The starting design was a 122-residue nanobody, and it sat in no well-defined position on its target, the cold shock-like protein CspD from an unclassified Porticoccaceae bacterium. All structures and effects on binding described here were computed, not measured.

Target sequence: MADTGRVKWFSNDRGFGFIEPDNGERELFAHHQNIIMEGYKTLKCFQRVTYDVEQGENGRHAVNIIPHETPKPPKRSDTSTEKTSEPDI

Starting nanobody: QVQLVESGGGLVQAGASLRLSCAASGSISDDIMGTMGWYRQAPGKQRELVAAINISDDDTNYADSVKGRFTISRDRAKNMVYLQMNSLKPEDTAVYYCNFDRAVGYTSVESWGQGTQVTVSS

Here is the predicted structure of the unmutated complex.
């Protein structure tokens, strides 16, 4: 009984953002630790997601967040460390 | 409380360019986590995100339909957000809204402008 929604925004620098539920309920806090995906965990604005709602001490937040559409993976997971051509240092 | 005022809309021919501006009243400190962006709503359609810029690191994101044609930017000193729209198509015709969505604790607070009309004729 998972819910669906769209990412309002997500800050990769801070590791959190908000999801707007499709059913019109209040937005949900989303922390990167709750994203289920391979590789580093991030969300994009506009991205559709499936998630569960957890009632926490500070209100409702999204858990088990699964992005619906992932970019085409470049290679198998065991090749993800190969030829990192990102000189982003 | 932040108020947003859009400007720069108008009627143009397909292929033309327009630059939308959004002025934010009040201070937007670097401590605020959130996004500023542009949404649009065409007649009979739902409002959709066009472009967003993250306030803390200036990271940008765009709808697929505008990638490569539209560029969002901001001027922190003037509290301005801009949307440069190039290669406009009739499908871009809509009311464009400036949006500021920011974190307050574990919730977000949104501010919206009143909208500016963009009409692209064929």
């Amino acid at each position: 009984m998972a819910d669906t929604g769209r990412v309002k925004w997500f800050s990769n620098d801070r590791g959190f953002g908000f999801i707007e539920p499709d059913n019109g309920e209040r937005e949900l806090f989303a922390h990167h630790q709750n994203i289920i995906m391979e590789g580093y965990k991030t969300l994009k604005c506009f991205q559709r997601v499936t998630y569960d709602v957890e009632q926490g001490e500070n209100g409702r937040h999204a858990v088990n967040i699964i992005p619906h559409e992932t970019p085409k993976p470049p290679k198998r997971s065991d090749t993800s460390t190969e030829k990192t051509s990102e000189p982003d240092i | 409380q932040v108020q947003l005022v859009e400007s720069g809309g108008g009627l143009v021919q397909a292929g033309a360019s327009l630059r939308l501006s959004c002025a934010a009243s009040g201070s937007i400190s670097d401590d605020i986590m959130g996004t500023m962006g542009w949404y649009r709503q065409a007649p009979g359609k739902q409002r959709e995100l066009v472009a967003a810029i993250n306030i803390s690191d200036d990271d940008t994101n765009y709808a697929d339909s505008v990638k490569g044609r539209f560029t969002i930017s901001r001027d922190r000193a003037k509290n301005m957000v801009y949307l440069q729209m190039n290669s406009l198509k009739p499908e871009d015709t809509a009311v464009y809204y400036c949006n500021f969505d920011r974190a307050v604790g574990y919730t977000s607070v949104e501010s919206w402008g009143q909208g500016t009309q963009v009409t692209v004729s064929s």

Residues are numbered sequentially along each chain, without an antibody scheme. Mutations always refer to the nanobody.

The first mutant carried T35M in CDR1, where Thr35 had no dependable contacts to assign. There was reason to expect that T35M made binding much stronger. The nanobody now settled into place, with Met35 against the target's Lys8 and Trp9. A long, flexible, nonpolar side chain probably suited the lysine's hydrocarbon stem and the tryptophan ring. This mutant became the current lead.

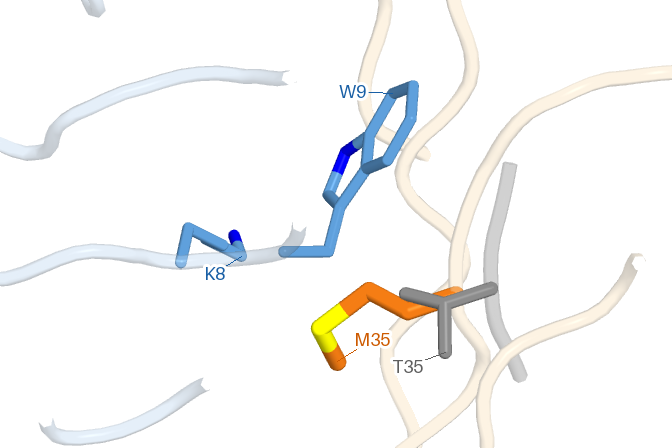
T35M beside the target's Lys8 and Trp9, with the old side chain gray, the new one orange and target residues blue. In every panel, a dashed line is a polar contact in that particular model; some don't hold up in repeat predictions, and the text doesn't count them.

Next came A52L in CDR2, with D101Y and T107I in CDR3. Ala52 and Thr107 only grazed the target's Cys45 and Phe18, respectively. Asp101 lay against target Lys8 and Trp9, salt-bridging the first and hydrogen-bonding the second, close to the like-charged Glu27. The mutant was predicted to be a far weaker binder than the current lead. It had no reliable placement, perhaps through crowding or the lost salt bridge, though no single mutation could be blamed.

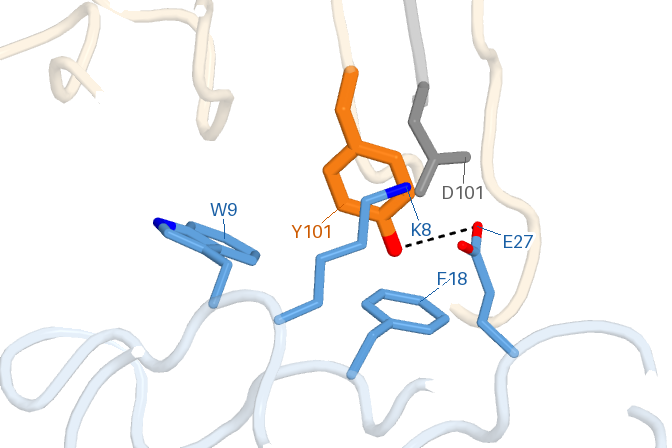
D101Y with the target's Lys8, Trp9, Phe18 and Glu27.

M33V shortened a CDR1 residue that rested on the target's Trp9, Arg14 and Phe16. By prediction, the nanobody might well bind just as before. Valine kept all three contacts, suggesting that this patch accepted nonpolar side chains of different shapes. The current lead stayed as it was.

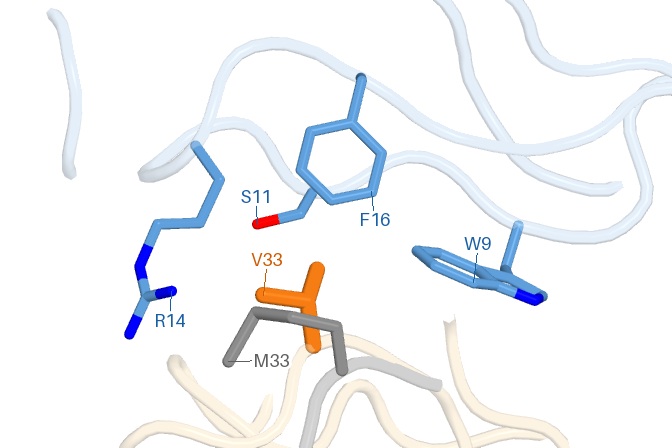
M33V with the target's Trp9, Ser11, Arg14 and Phe16.

N54D altered a CDR2 asparagine that hydrogen-bonded to the backbone of the target's Phe10. The mutation was expected to weaken binding. Aspartate only brushed target Phe10 and Ser11, while the nanobody's Met35 and Tyr39 lost contacts with Lys8, and its Asn61 with Phe46. A charge left without a partner may have unsettled the wider interface.

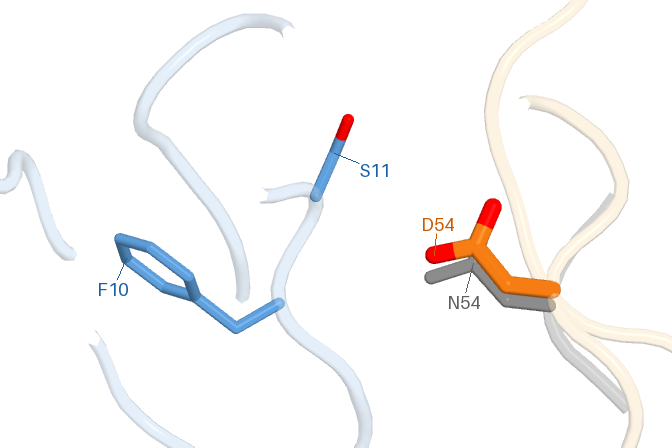
N54D with the target's Phe10 and Ser11.

R102Y replaced a CDR3 arginine that skimmed the target's Trp9. Against the current lead, this mutant was the weaker predicted binder. Tyrosine made no better contact, and the nanobody shifted. Its Asp101 backbone and Ser108 gained hydrogen bonds, but Met35 and Tyr39 again lost contacts with target Lys8, and target Cys45 exchanged Asn61 for Met35. The trade was apparently unfavorable.

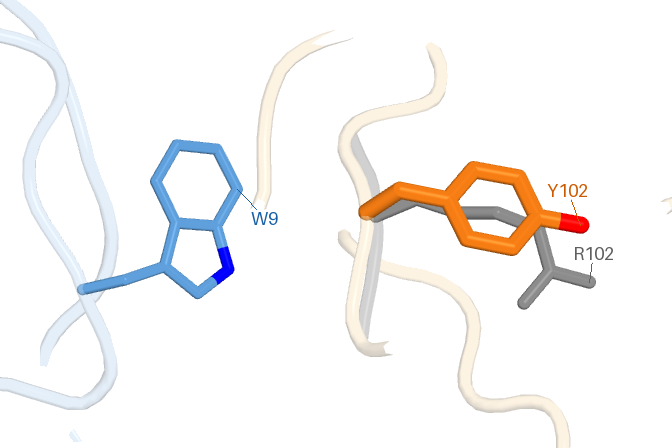
R102Y with the target's Trp9.

G34L added a side chain in CDR1, where Gly34 lightly touched the target's Trp9. The prediction was that the nanobody would bind far less avidly. The model could no longer place it with confidence. Leucine may have lacked room, or the loop may have needed a backbone shape that glycine permits.

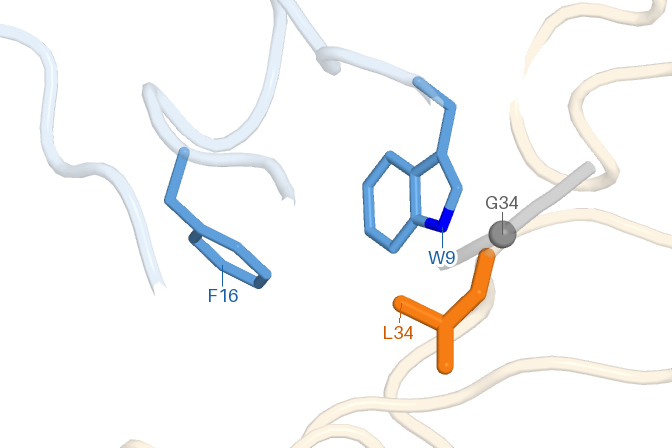
G34L with the target's Trp9 and Phe16.

D59E in CDR2 was paired with S108Y in CDR3. Asp59 formed a salt bridge with the target's Lys44, while Ser108 lay on target Phe18 and hydrogen-bonded to Glu27. There was reason to expect much weaker binding. No dependable arrangement emerged, and either enlarged side chain could have been responsible.

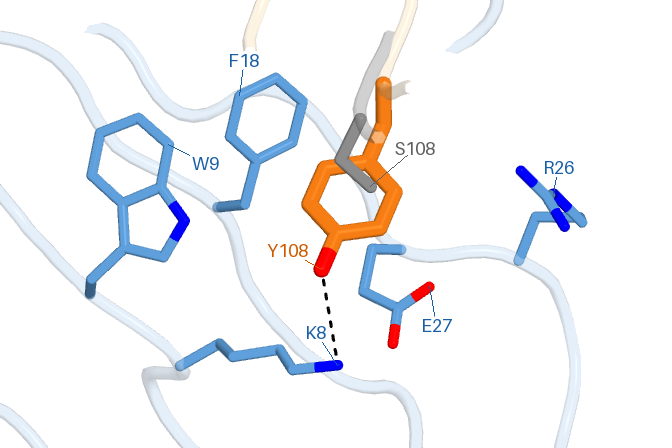
S108Y with the target's Lys8, Trp9, Phe18, Arg26 and Glu27.

M33L was combined with E110N in CDR3. Met33 covered the target's Trp9, Arg14 and Phe16, and Glu110 salt-bridged target Lys8 while sitting near Glu27. This mutant was predicted to be the stronger binder and became the current lead. Leucine kept methionine's contacts, and Asn110 hydrogen-bonded to both Lys8 and Glu27. A neutral amide could plausibly serve both charges without repelling either, although the two mutations were not tested separately.

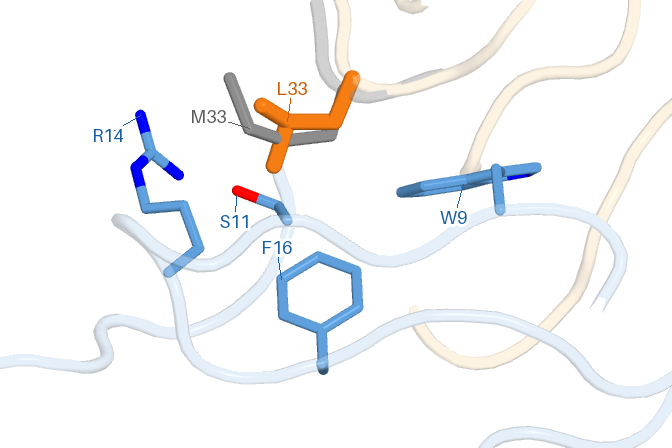
M33L with the target's Trp9, Ser11, Arg14 and Phe16.

S56G changed a CDR2 serine with no lasting target contact, and S108F replaced the serine beside the target's Phe18 and Glu27. In the model, the pair made the nanobody bind far less avidly, and its position became uncertain. A loosened CDR2 or a ring that did not fit these surroundings could each have explained this.

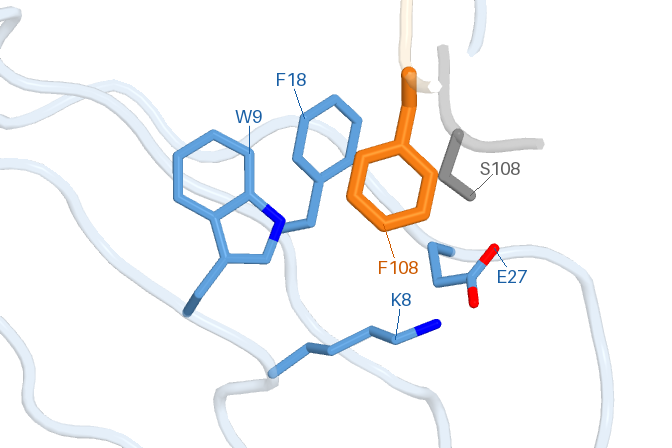
S108F with the target's Lys8, Trp9, Phe18 and Glu27.

M35Y put an aromatic ring where methionine met the target's Lys8 and Trp9. Binding was expected to be much weaker. Tyrosine still lay against both residues, so the contacts did not explain the loss. Its rigid ring may have fitted less well than a flexible chain.

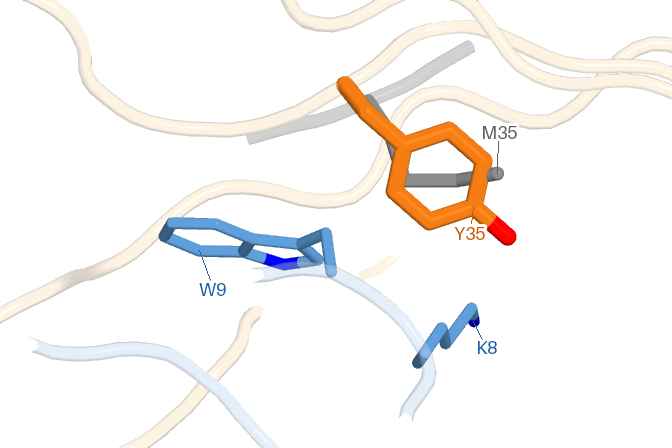
M35Y with the target's Lys8 and Trp9.

G34F returned to the glycine at the edge of the target's Trp9. The mutant was computed to be a far weaker binder than the current lead. As with leucine, no convincing complex formed, again suggesting little room or a need for glycine's backbone freedom.

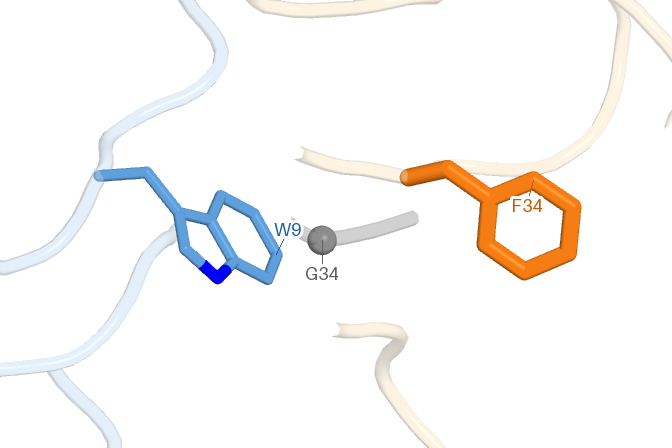
G34F with the target's Trp9.

N54G, D101S and S108F were then made together. Asn54 hydrogen-bonded to the target's Phe10 backbone. Asp101 lay against target Lys8 and Trp9, salt-bridged to Lys8 but near Glu27, and Ser108 contacted Phe18 and Glu27. The prediction was for more avid binding, and this mutant became the current lead. Phe108 spread across target Lys8, Trp9, Phe18 and Glu27, while Ser101 hydrogen-bonded to Lys8. The nanobody's Gly34 gained a backbone hydrogen bond to Trp9, its Ala103 drew away from that ring, and Gly54 made no steady contact.

S108F had fared badly alongside S56G, so context mattered. The smaller, neutral Ser101 may have made room for the ring and eased repulsion from the target's Glu27, but no mutant isolated that effect.

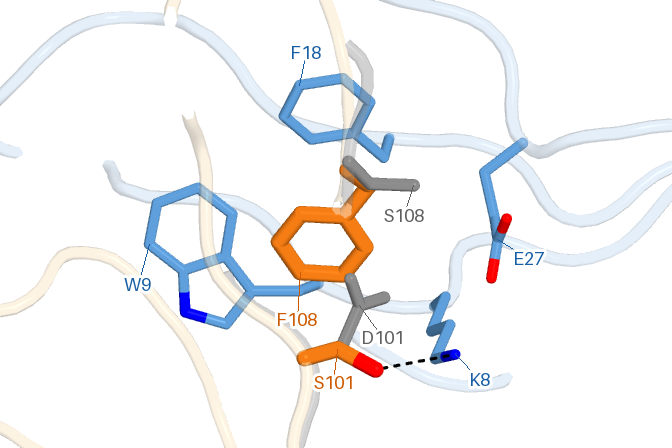
S108F and D101S with the target's Lys8, Trp9, Phe18 and Glu27.

A103V enlarged a CDR3 alanine resting on the target's Phe16 and Phe18. Binding was expected to be neither stronger nor weaker. Valine also reached target Trp9, but the nanobody's Leu33 lost Phe16, so gain and loss may have cancelled. Alanine was kept.

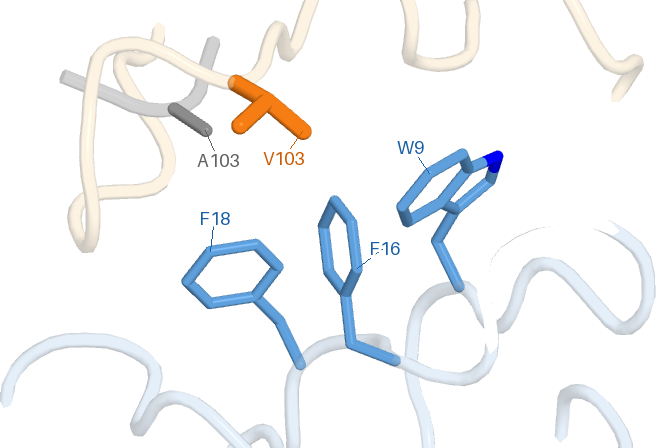
A103V with the target's Trp9, Phe16 and Phe18.

L33M, A103G and F108L changed three residues on the target's aromatic face. Leu33 touched target Trp9, Arg14 and Phe16; Ala103 touched Phe16 and Phe18; and Phe108 touched Lys8, Trp9, Phe18 and Glu27. The mutant was much the weaker binder by prediction. Met33 and Leu108 kept the same partners, but Gly103 only grazed Trp9 and Phe18, and Gly34 lost its hydrogen bond. Thinner packing was a likely cause, though the blame could not be divided.

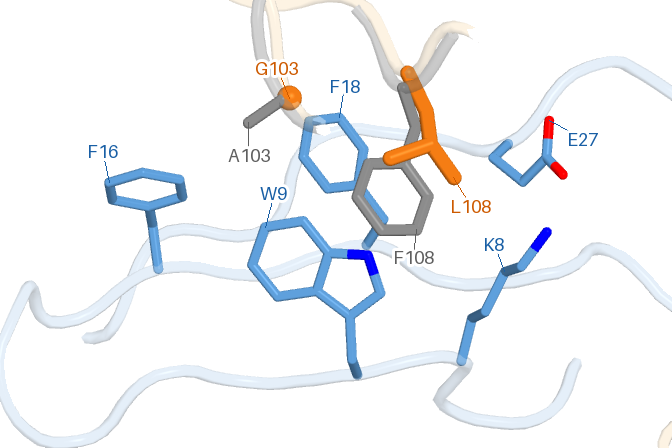
F108L and A103G with the target's Lys8, Trp9, Phe16, Phe18 and Glu27.

M35S and F108S put serines in place of two large side chains that both leaned on the target's Lys8 and Trp9. The nanobody was predicted to bind far less avidly. Ser35 kept only Trp9, and Ser108 kept Phe18 and Glu27, hydrogen-bonding to the latter. The nanobody's Ser101 switched its hydrogen bond from Lys8 to Trp9, Ala103 regained Trp9, and Gly34 lost its bond. Uncovering Lys8 probably cost more than these adjustments returned.

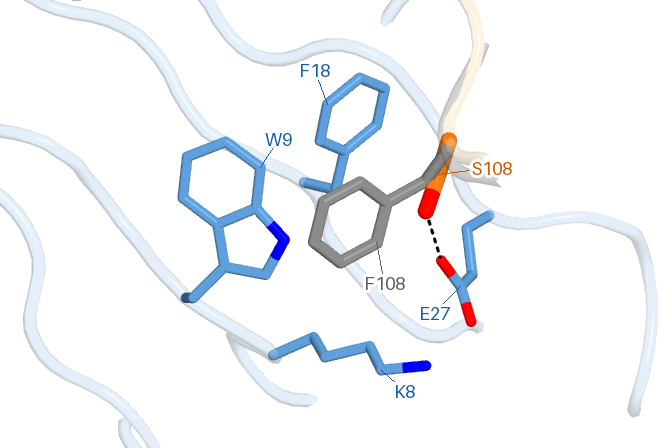
F108S with the target's Lys8, Trp9, Phe18 and Glu27.

T107G removed a side chain that skimmed the target's Phe18 and Arg26, while F108V shrank the ring spanning target Lys8, Trp9, Phe18 and Glu27. There was reason to expect much weaker binding. Gly107 only brushed Phe18, Val108 no longer reached Lys8 or Trp9, and Gly34 again lost its hydrogen bond. That bond disappeared in every mutant that replaced Phe108, hinting that the ring helped seat CDR1, although each carried other mutations too.

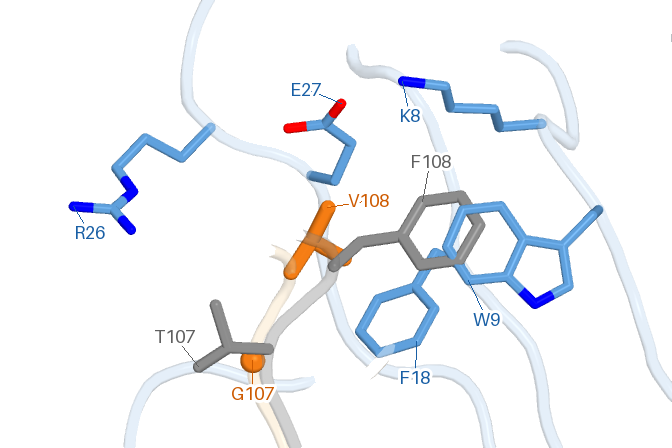
F108V and T107G with the target's Lys8, Trp9, Phe18, Arg26 and Glu27.

The best design overall carried M33L, T35M, N54G, D101S, S108F and E110N. It had a confidently modelled interface and was predicted to bind far better than the starting nanobody.

Final nanobody: QVQLVESGGGLVQAGASLRLSCAASGSISDDILGMMGWYRQAPGKQRELVAAIGISDDDTNYADSVKGRFTISRDRAKNMVYLQMNSLKPEDTAVYYCNFSRAVGYTFVNSWGQGTQVTVSS

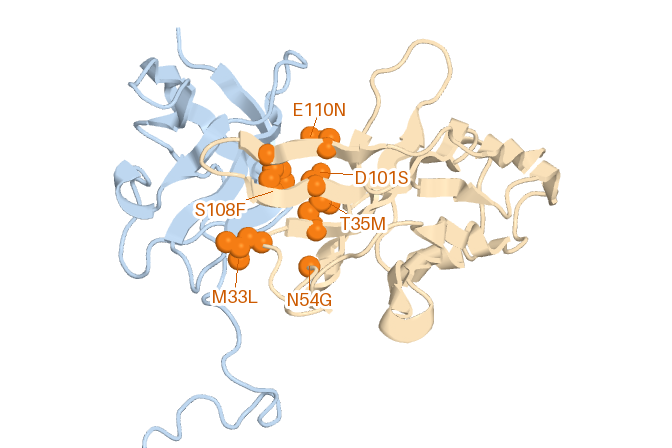
The final complex, with the target pale blue, the nanobody pale orange and side chains that differ from the start as orange spheres.

The predictions favored a binder that covered the target's Lys8 and Trp9 and the neighboring Phe16 and Phe18. On the nanobody, that meant flexible methionine at 35, glycine at 34, a nonpolar residue such as leucine at 33, alanine or valine at 103, and phenylalanine at 108 in the company of serine at 101 and glycine at 54. Around the target's Lys8 and Glu27, the favored designs offered neutral hydrogen-bonding groups, Ser101 and Asn110, in place of acids.

Further support came from residues that were never varied. The nanobody's Tyr39 hydrogen-bonded to target Lys8 and Glu20, and its Tyr106 rested on Phe29 and Asn58. Its Leu49, Asn61 and Ala63 gathered around target Phe46, with Asn61 also contacting Lys44 and Cys45. The predictions argued against bulk at nanobody position 34, tyrosine at 35 or 102, aspartate at 54, and combinations that shrank Phe108 together with other side chains on this face.